Biochemist: The target is a winged helix DNA-binding protein from Sphingobium phenoxybenzoativorans.

Target sequence: MDSISREGGDGDRRSKIFTDGEGSNLALVARRLLKESDLRGAFFGPASFSDPAWHILLDLFVAAAERKRVSVSSLCVAARVPSSTALRWIKHLTDAGLIGRTADHEDRRRFFIHIEPQAFADMAAYLARISGGTSPVTQEMAAPRQG

Starting minibinder: SEAEFFRRLDELGVDEEGKRLAREMTPEQREGFLALVRTFKRNPKEARPVALAIIRQYFDDPDPVIEYFMRQFPFTEEEKAEVRRQLAEIRAAQ

A model of the two together, with the target as the first chain:
Amino acid sequence: MDSISREGGDGDRRSKIFTDGEGSNLALVARRLLKESDLRGAFFGPASFSDPAWHILLDLFVAAAERKRVSVSSLCVAARVPSSTALRWIKHLTDAGLIGRTADHEDRRRFFIHIEPQAFADMAAYLARISGGTSPVTQEMAAPRQG
Amino acid sequence: SEAEFFRRLDELGVDEEGKRLAREMTPEQREGFLALVRTFKRNPKEARPVALAIIRQYFDDPDPVIEYFMRQFPFTEEEKAEVRRQLAEIRAAQ
């Protein structure tokens, strides 16, 4: 449901496998960080530990690695804060050059958001660093179905 | 700008071969190339998974960029073979 605004291709299934070892593993780490953040909210209250800029960057990294487009409305949901707050952070990250917009050629009032190449590289480096060997965060996030 | 891009490559110590490769790139690819150069400069021993992620994301052509980086940094023959194997798998998956 939450990913209905995203343009996912079947190619993502071929690149989802962990045997790839590079981009797919890093996207998995990013997904686990997002899951860890949601779990923290479940234990301590979701409003207490909001980090919309981080959630936005992680969500866009995952989408880029999976070759999916992200609408502004979908990204606001991914930010895990009210939409007005999410829009302000999207503008802030855009002004900082970390994310960019592409007009939807089918609907000129709609924009897709993407992570910029340097931010993508910085996120990839961060994720690779925390996943070097057996990352404690990654093991904790692999806790099963409860969430 | 293009002039600022090449000035940044000079500051990062990119040689004439790297600049030649960069002249054929789109603006987005050039930003990806800068990110790739920085990745290898910052931490060459951990650069490979990051570099492959960047290349997969921003570059469509087979691998003059990867071969360039494999020449610039001390890769063992086993490492070179593994990189080429991974790239072949990525291309077959597309």

Structural biologist: Every structure and binding outcome here is a computed prediction, not an experimental measurement.

Biochemist: Might changing the binder's E to F at position 46 be expected to weaken binding?

Structural biologist: Yes, poorer binding is expected. E46, in helix 4, forms a salt bridge with the target's R129. Phenylalanine rests against target A128 and R129 instead, which probably doesn't repay the lost charge pairing.

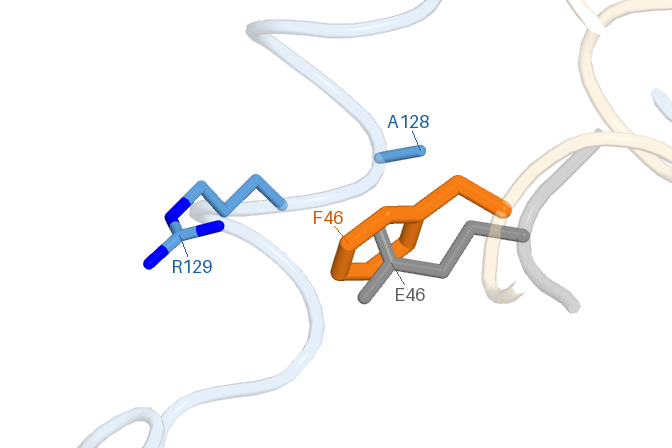
E to F at position 46, with the old side chain gray, the new one orange, and target A128 and R129 blue. Dashes in these pictures mark polar contacts in a single prediction; some don't hold up in repeat predictions, and the text doesn't count them.

Biochemist: Good or bad for binding: Q to W at position 94?

Structural biologist: Bad, by prediction. The binder's last residue only grazes target R14 as glutamine, and tryptophan finds no lasting contact. So small a difference doesn't explain the decline.

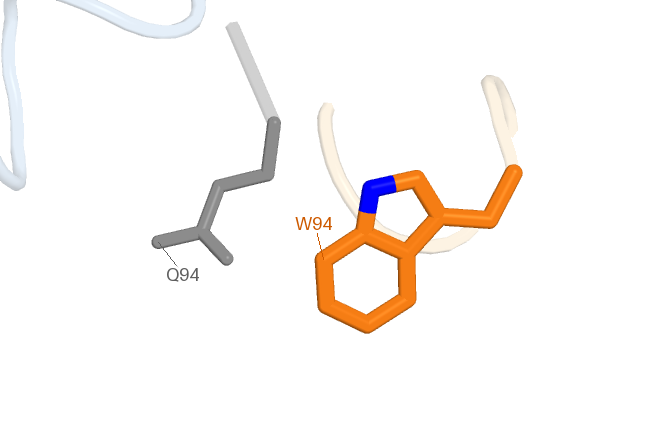
Q to W at position 94, with no target residue close enough to draw.

Biochemist: Is a variant with A to V at position 53 and V to I at position 83 worth pursuing?

Structural biologist: Yes, it is predicted to bind far better, and becomes the baseline. In helix 4, A53 touches target F120, while the larger valine also reaches G21 and G23, plausibly filling spare room. Position 83, in helix 6, has no steady target contact either way.

The binder also shifts. Its T39 replaces its R38 in hydrogen bonding to target Q118, A35 meets target P117, and Q86 hydrogen bonds to the backbone of target T19. This variant alone can't divide the credit between the changes.

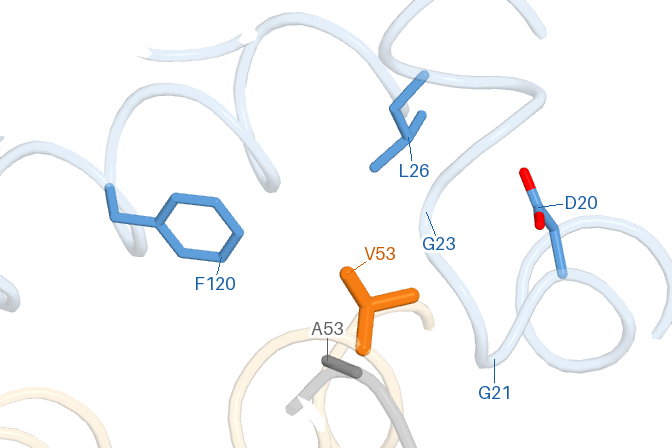
A to V at position 53, beside target D20, G21, G23, L26 and F120.

Biochemist: With F to L at position 75, does the variant bind more or less avidly than the baseline?

Structural biologist: Less avidly, the model says. Neither side chain in this binder loop holds the target, yet the binder moves, losing A35's contact with target P117 and T39's bond to target Q118. The ring may support the binder's own shape.

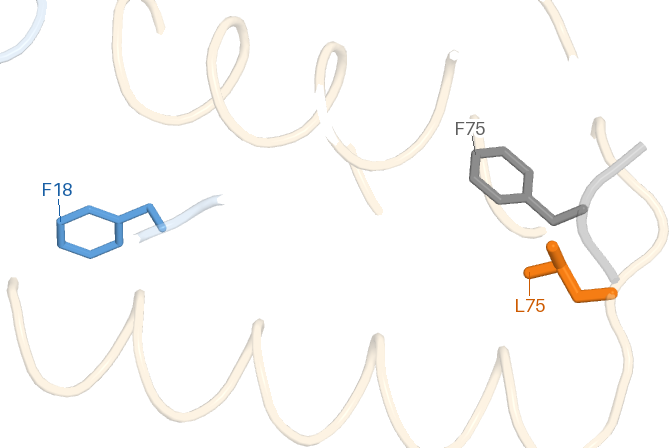
F to L at position 75, near target F18.

Biochemist: After I to M at position 83, does the binder attach better?

Structural biologist: No, it is expected to attach less well. Neither residue steadily touches the target, but the binder slips, giving up the recently gained contacts with target P117 and T19, and R38 takes over from T39 at target Q118. Flexible methionine may brace helix 6 less well than branched isoleucine.

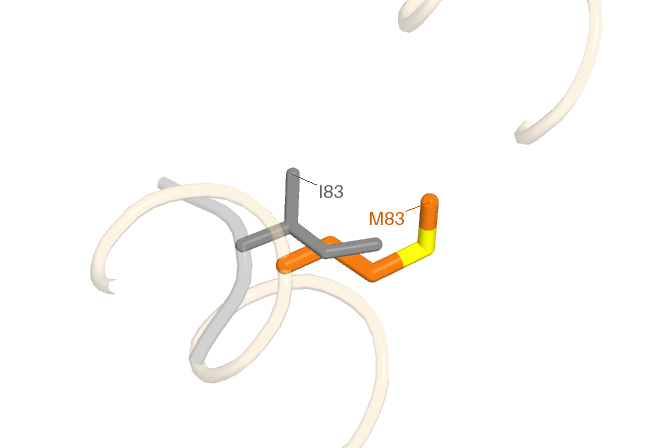
I to M at position 83, with no target residue within drawing range.

Biochemist: Do E to M at position 46 and I to L at position 54 together impair binding?

Structural biologist: Yes, predicted binding is impaired. Methionine trades the salt bridge for packing against target A125 and R129. Leucine, also in helix 4, keeps isoleucine's contact with target A121 and adds F120, while binder E31 and Q86 lose their contacts. The missing charge would fit the phenylalanine result at 46, but either change could be responsible.

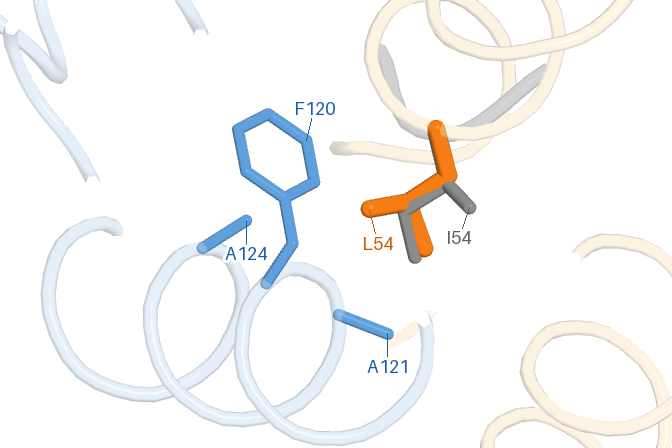
I to L at position 54, beside target F120, A121 and A124.

Biochemist: Might V to F at position 50 be expected to bind more poorly?

Structural biologist: Yes, far poorer binding is expected. V50 lies in helix 4 against target A124 and A125. Phenylalanine extends to A128 too, but the binder is displaced and T39 loses its bond to target Q118. Despite new contacts elsewhere, the ring seems too bulky where the helices approach so closely.

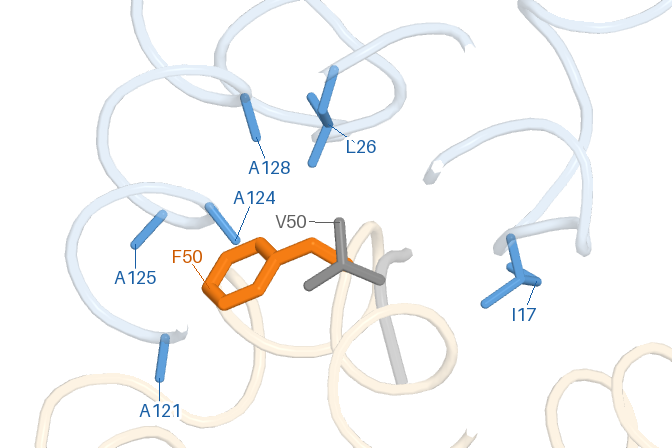
V to F at position 50, among target I17, L26, A121, A124, A125 and A128.

Biochemist: Is E to L at position 79 good or bad for binding?

Structural biologist: Very bad, in the prediction. E79, in helix 6, leans on target F18, whereas leucine makes no steady contact. The binder shifts, and A35 and T39 lose their holds on target P117 and Q118. A more hydrophobic residue need not pack better, even beside an aromatic ring.

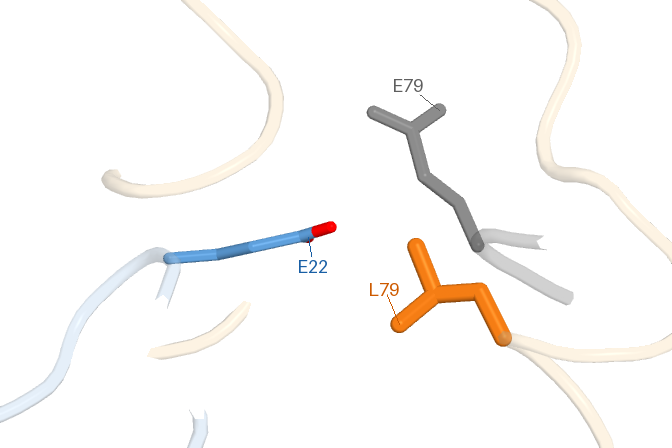
E to L at position 79, near target E22.

Biochemist: Is K to R at position 45, combined with Q to R at position 57, worth pursuing?

Structural biologist: No, modelled binding is far worse. Both sit in helix 4, where position 45 stays clear of the target. Q57 touches target A64 and F120 and hydrogen bonds to A64's backbone. Arginine keeps the packing but swaps that bond for ones involving target R67 and I115, and the binder docks differently. I suspect the longer, charged side chain at 57, though it isn't tested alone.

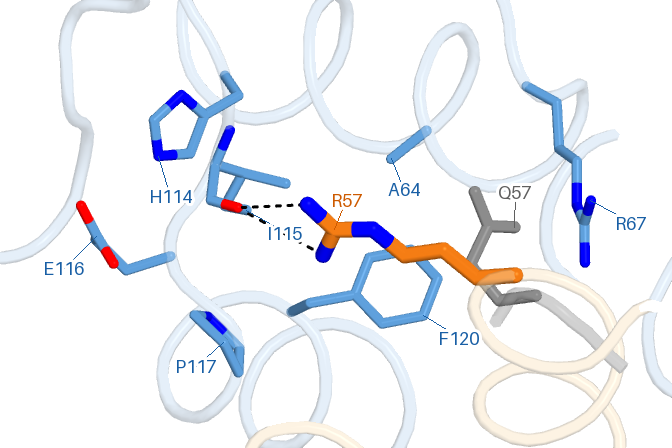
Q to R at position 57, among target A64, R67, H114, I115, E116, P117 and F120.

Biochemist: Does I to V at position 54 give more or less avid binding than the baseline?

Structural biologist: More avid, by prediction, so this is the new baseline. Isoleucine touches target A121, and the shorter valine touches both F120 and A121. Binder A35 gains a backbone hydrogen bond to target Q118, V53 meets target F18, and R56 meets target D20. Leucine also reaches F120, so the benefit more likely comes from a smaller side chain letting the surfaces settle together.

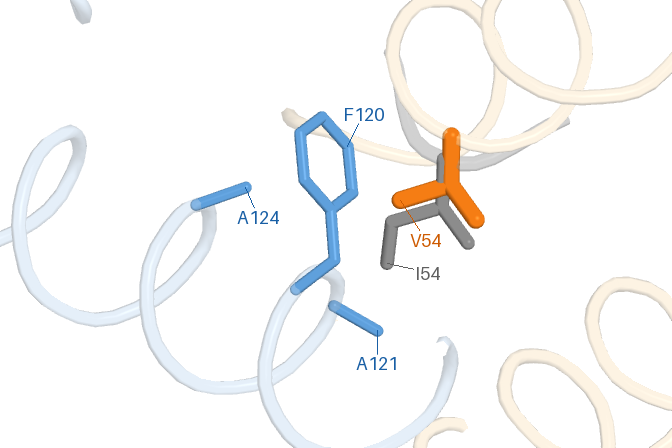
I to V at position 54, beside target F120, A121 and A124.

Biochemist: Does the binder attach better after V back to A at position 53?

Structural biologist: No, it should attach less well. In this baseline, V53 nestles against target F18, T19 and F120, while alanine only brushes L26, F120 and A124. The binder shifts, and A35 lets go of target P117 and Q118. This isolates a contribution from valine, which apparently links the target's loop to its helix.

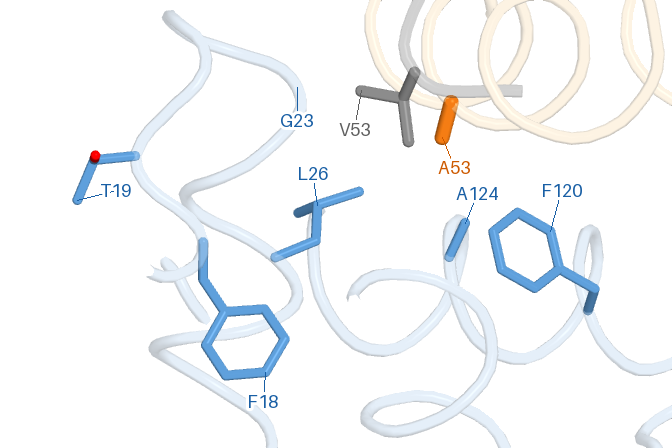
V to A at position 53, among target F18, T19, G23, L26, F120 and A124.

Biochemist: Does E to Q at position 31 impair binding?

Structural biologist: No, predicted binding is about the same, and the baseline stays. Both side chains rest on target P117 from helix 3. Proline offers no charge to pair with, so shape probably matters more here.

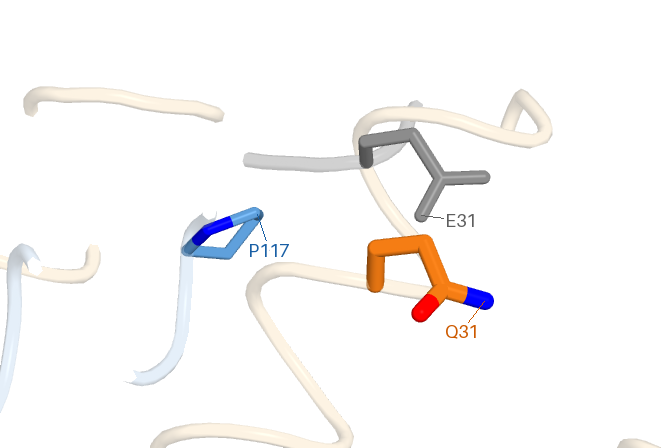
E to Q at position 31, against target P117.

Biochemist: Might P to L at position 49 be expected to weaken binding?

Structural biologist: No, binding should be similar, so proline stays. Either residue, in helix 4, touches target F18 and shares a main-chain hydrogen bond with it, which needs no particular side chain. New contacts from binder N43 and E46 around target R129 bring no clear gain.

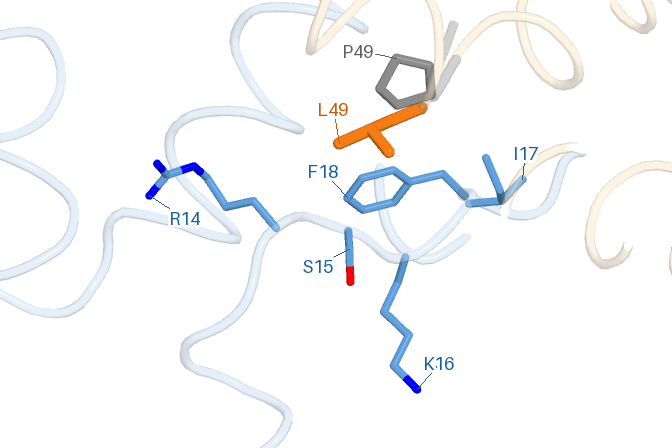
P to L at position 49, alongside target R14, S15, K16, I17 and F18.

Biochemist: Good or bad: A to H at position 35?

Structural biologist: Very bad for predicted binding. A35, in helix 3, sits against target P117 and Q118, with its backbone hydrogen bonded to Q118. With histidine, the model can't place the binder reliably, so the new contacts are unknown. Probably the ring has no room where a methyl group fits.

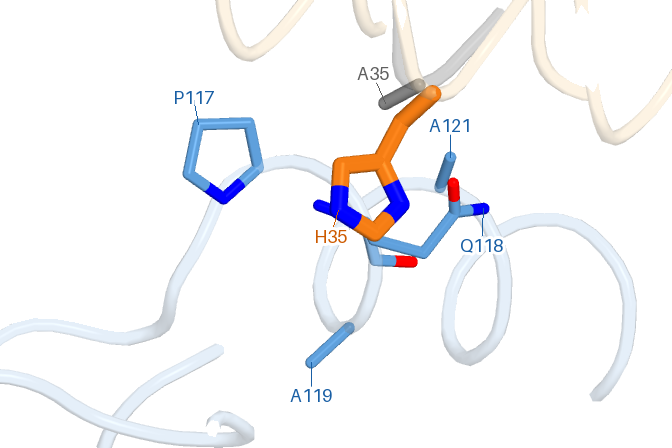
A to H at position 35, overlaid on the baseline's pose beside target P117, Q118, A119 and A121.

Biochemist: Is R to Q at position 48 worth pursuing?

Structural biologist: No, it is predicted to bind far worse. R48, in helix 4, only skims target I17, and glutamine skims F18. Yet the binder moves, and A35 loses target P117 and Q118. The faint contacts at 48 don't explain so large an effect.

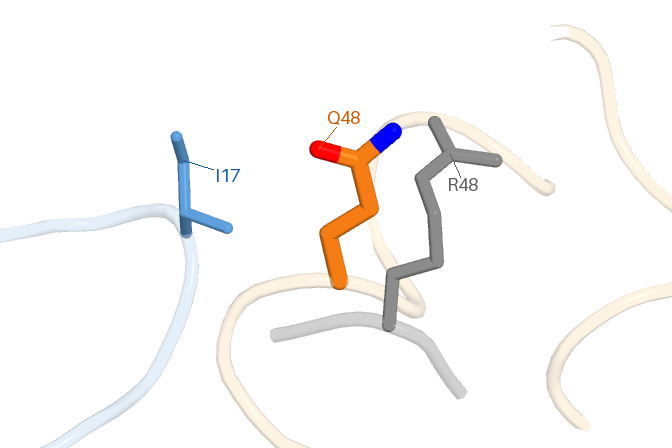
R to Q at position 48, near target I17.

Biochemist: With P to L at position 49 and R to A at position 56, is binding more or less avid?

Structural biologist: Far less avid, as computed. In helix 4, R56 forms a salt bridge with target D20, while alanine keeps only the backbone hydrogen bond to target R67. Leucine still touches target F18 but loses the main-chain bond, and the shifted binder loses A35's contacts. Since leucine alone is tolerated, removing arginine is the likely cause, though the changes may interact.

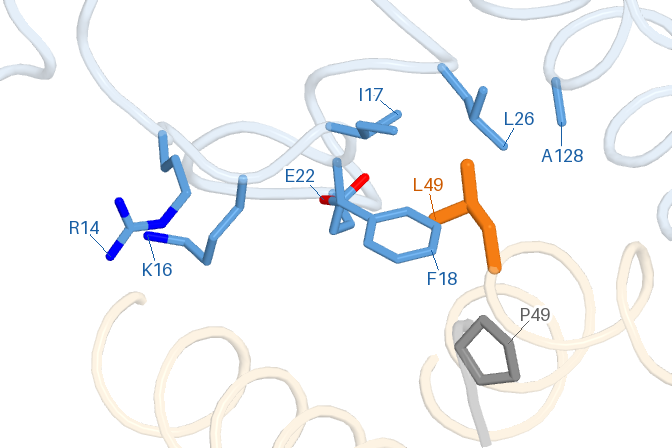
P to L at position 49, amid target R14, K16, I17, F18, E22, L26 and A128.

Biochemist: Which design is best overall?

Structural biologist: The one carrying A to V at position 53, I to V at position 54 and V to I at position 83. It is predicted to bind far better than the start, with a confidently modelled interface.

Final sequence: SEAEFFRRLDELGVDEEGKRLAREMTPEQREGFLALVRTFKRNPKEARPVALVVIRQYFDDPDPVIEYFMRQFPFTEEEKAEIRRQLAEIRAAQ

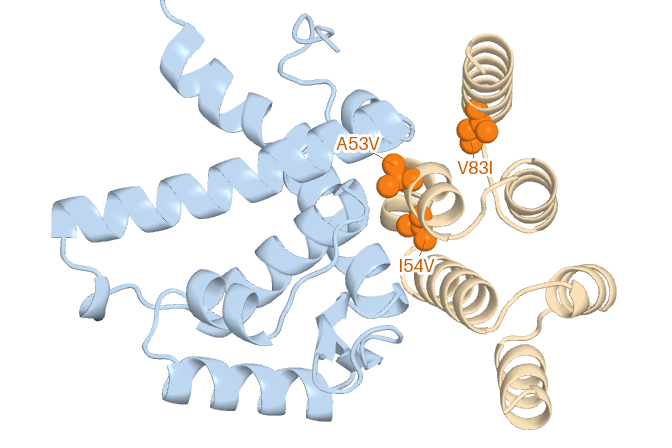
The final complex, target pale blue and binder pale orange, with side chains that differ from the start as orange spheres.

Biochemist: What does this target want from a binder?

Structural biologist: The predictions favor compact hydrophobic side chains along helix 4: valines at 50, 53 and 54, covering target F120, A121, A124 and A125, with V53 also reaching F18 and T19. In helix 3, they favor a small residue at 35 against target P117 and Q118, beside T39's hydrogen bond to Q118.

Polar contacts surround that core. Binder R56 pairs with target D20, Q57 bonds to the backbone of target A64, and R42, never varied, pairs with target D122. In the final model, helix 6 lays E79, E82 and I83 against target I17. Position 31 accepts glutamine, and 49 accepts leucine while R56 remains.

The predictions argue against rings at 35 and 50, and against hydrophobic replacements for E46 or E79. They also favor keeping R48 and F75, which matter despite little direct contact. Extra contacts alone are a poor guide, since many weaker variants gain some while shifting the binder and loosening its hold on target P117 and Q118.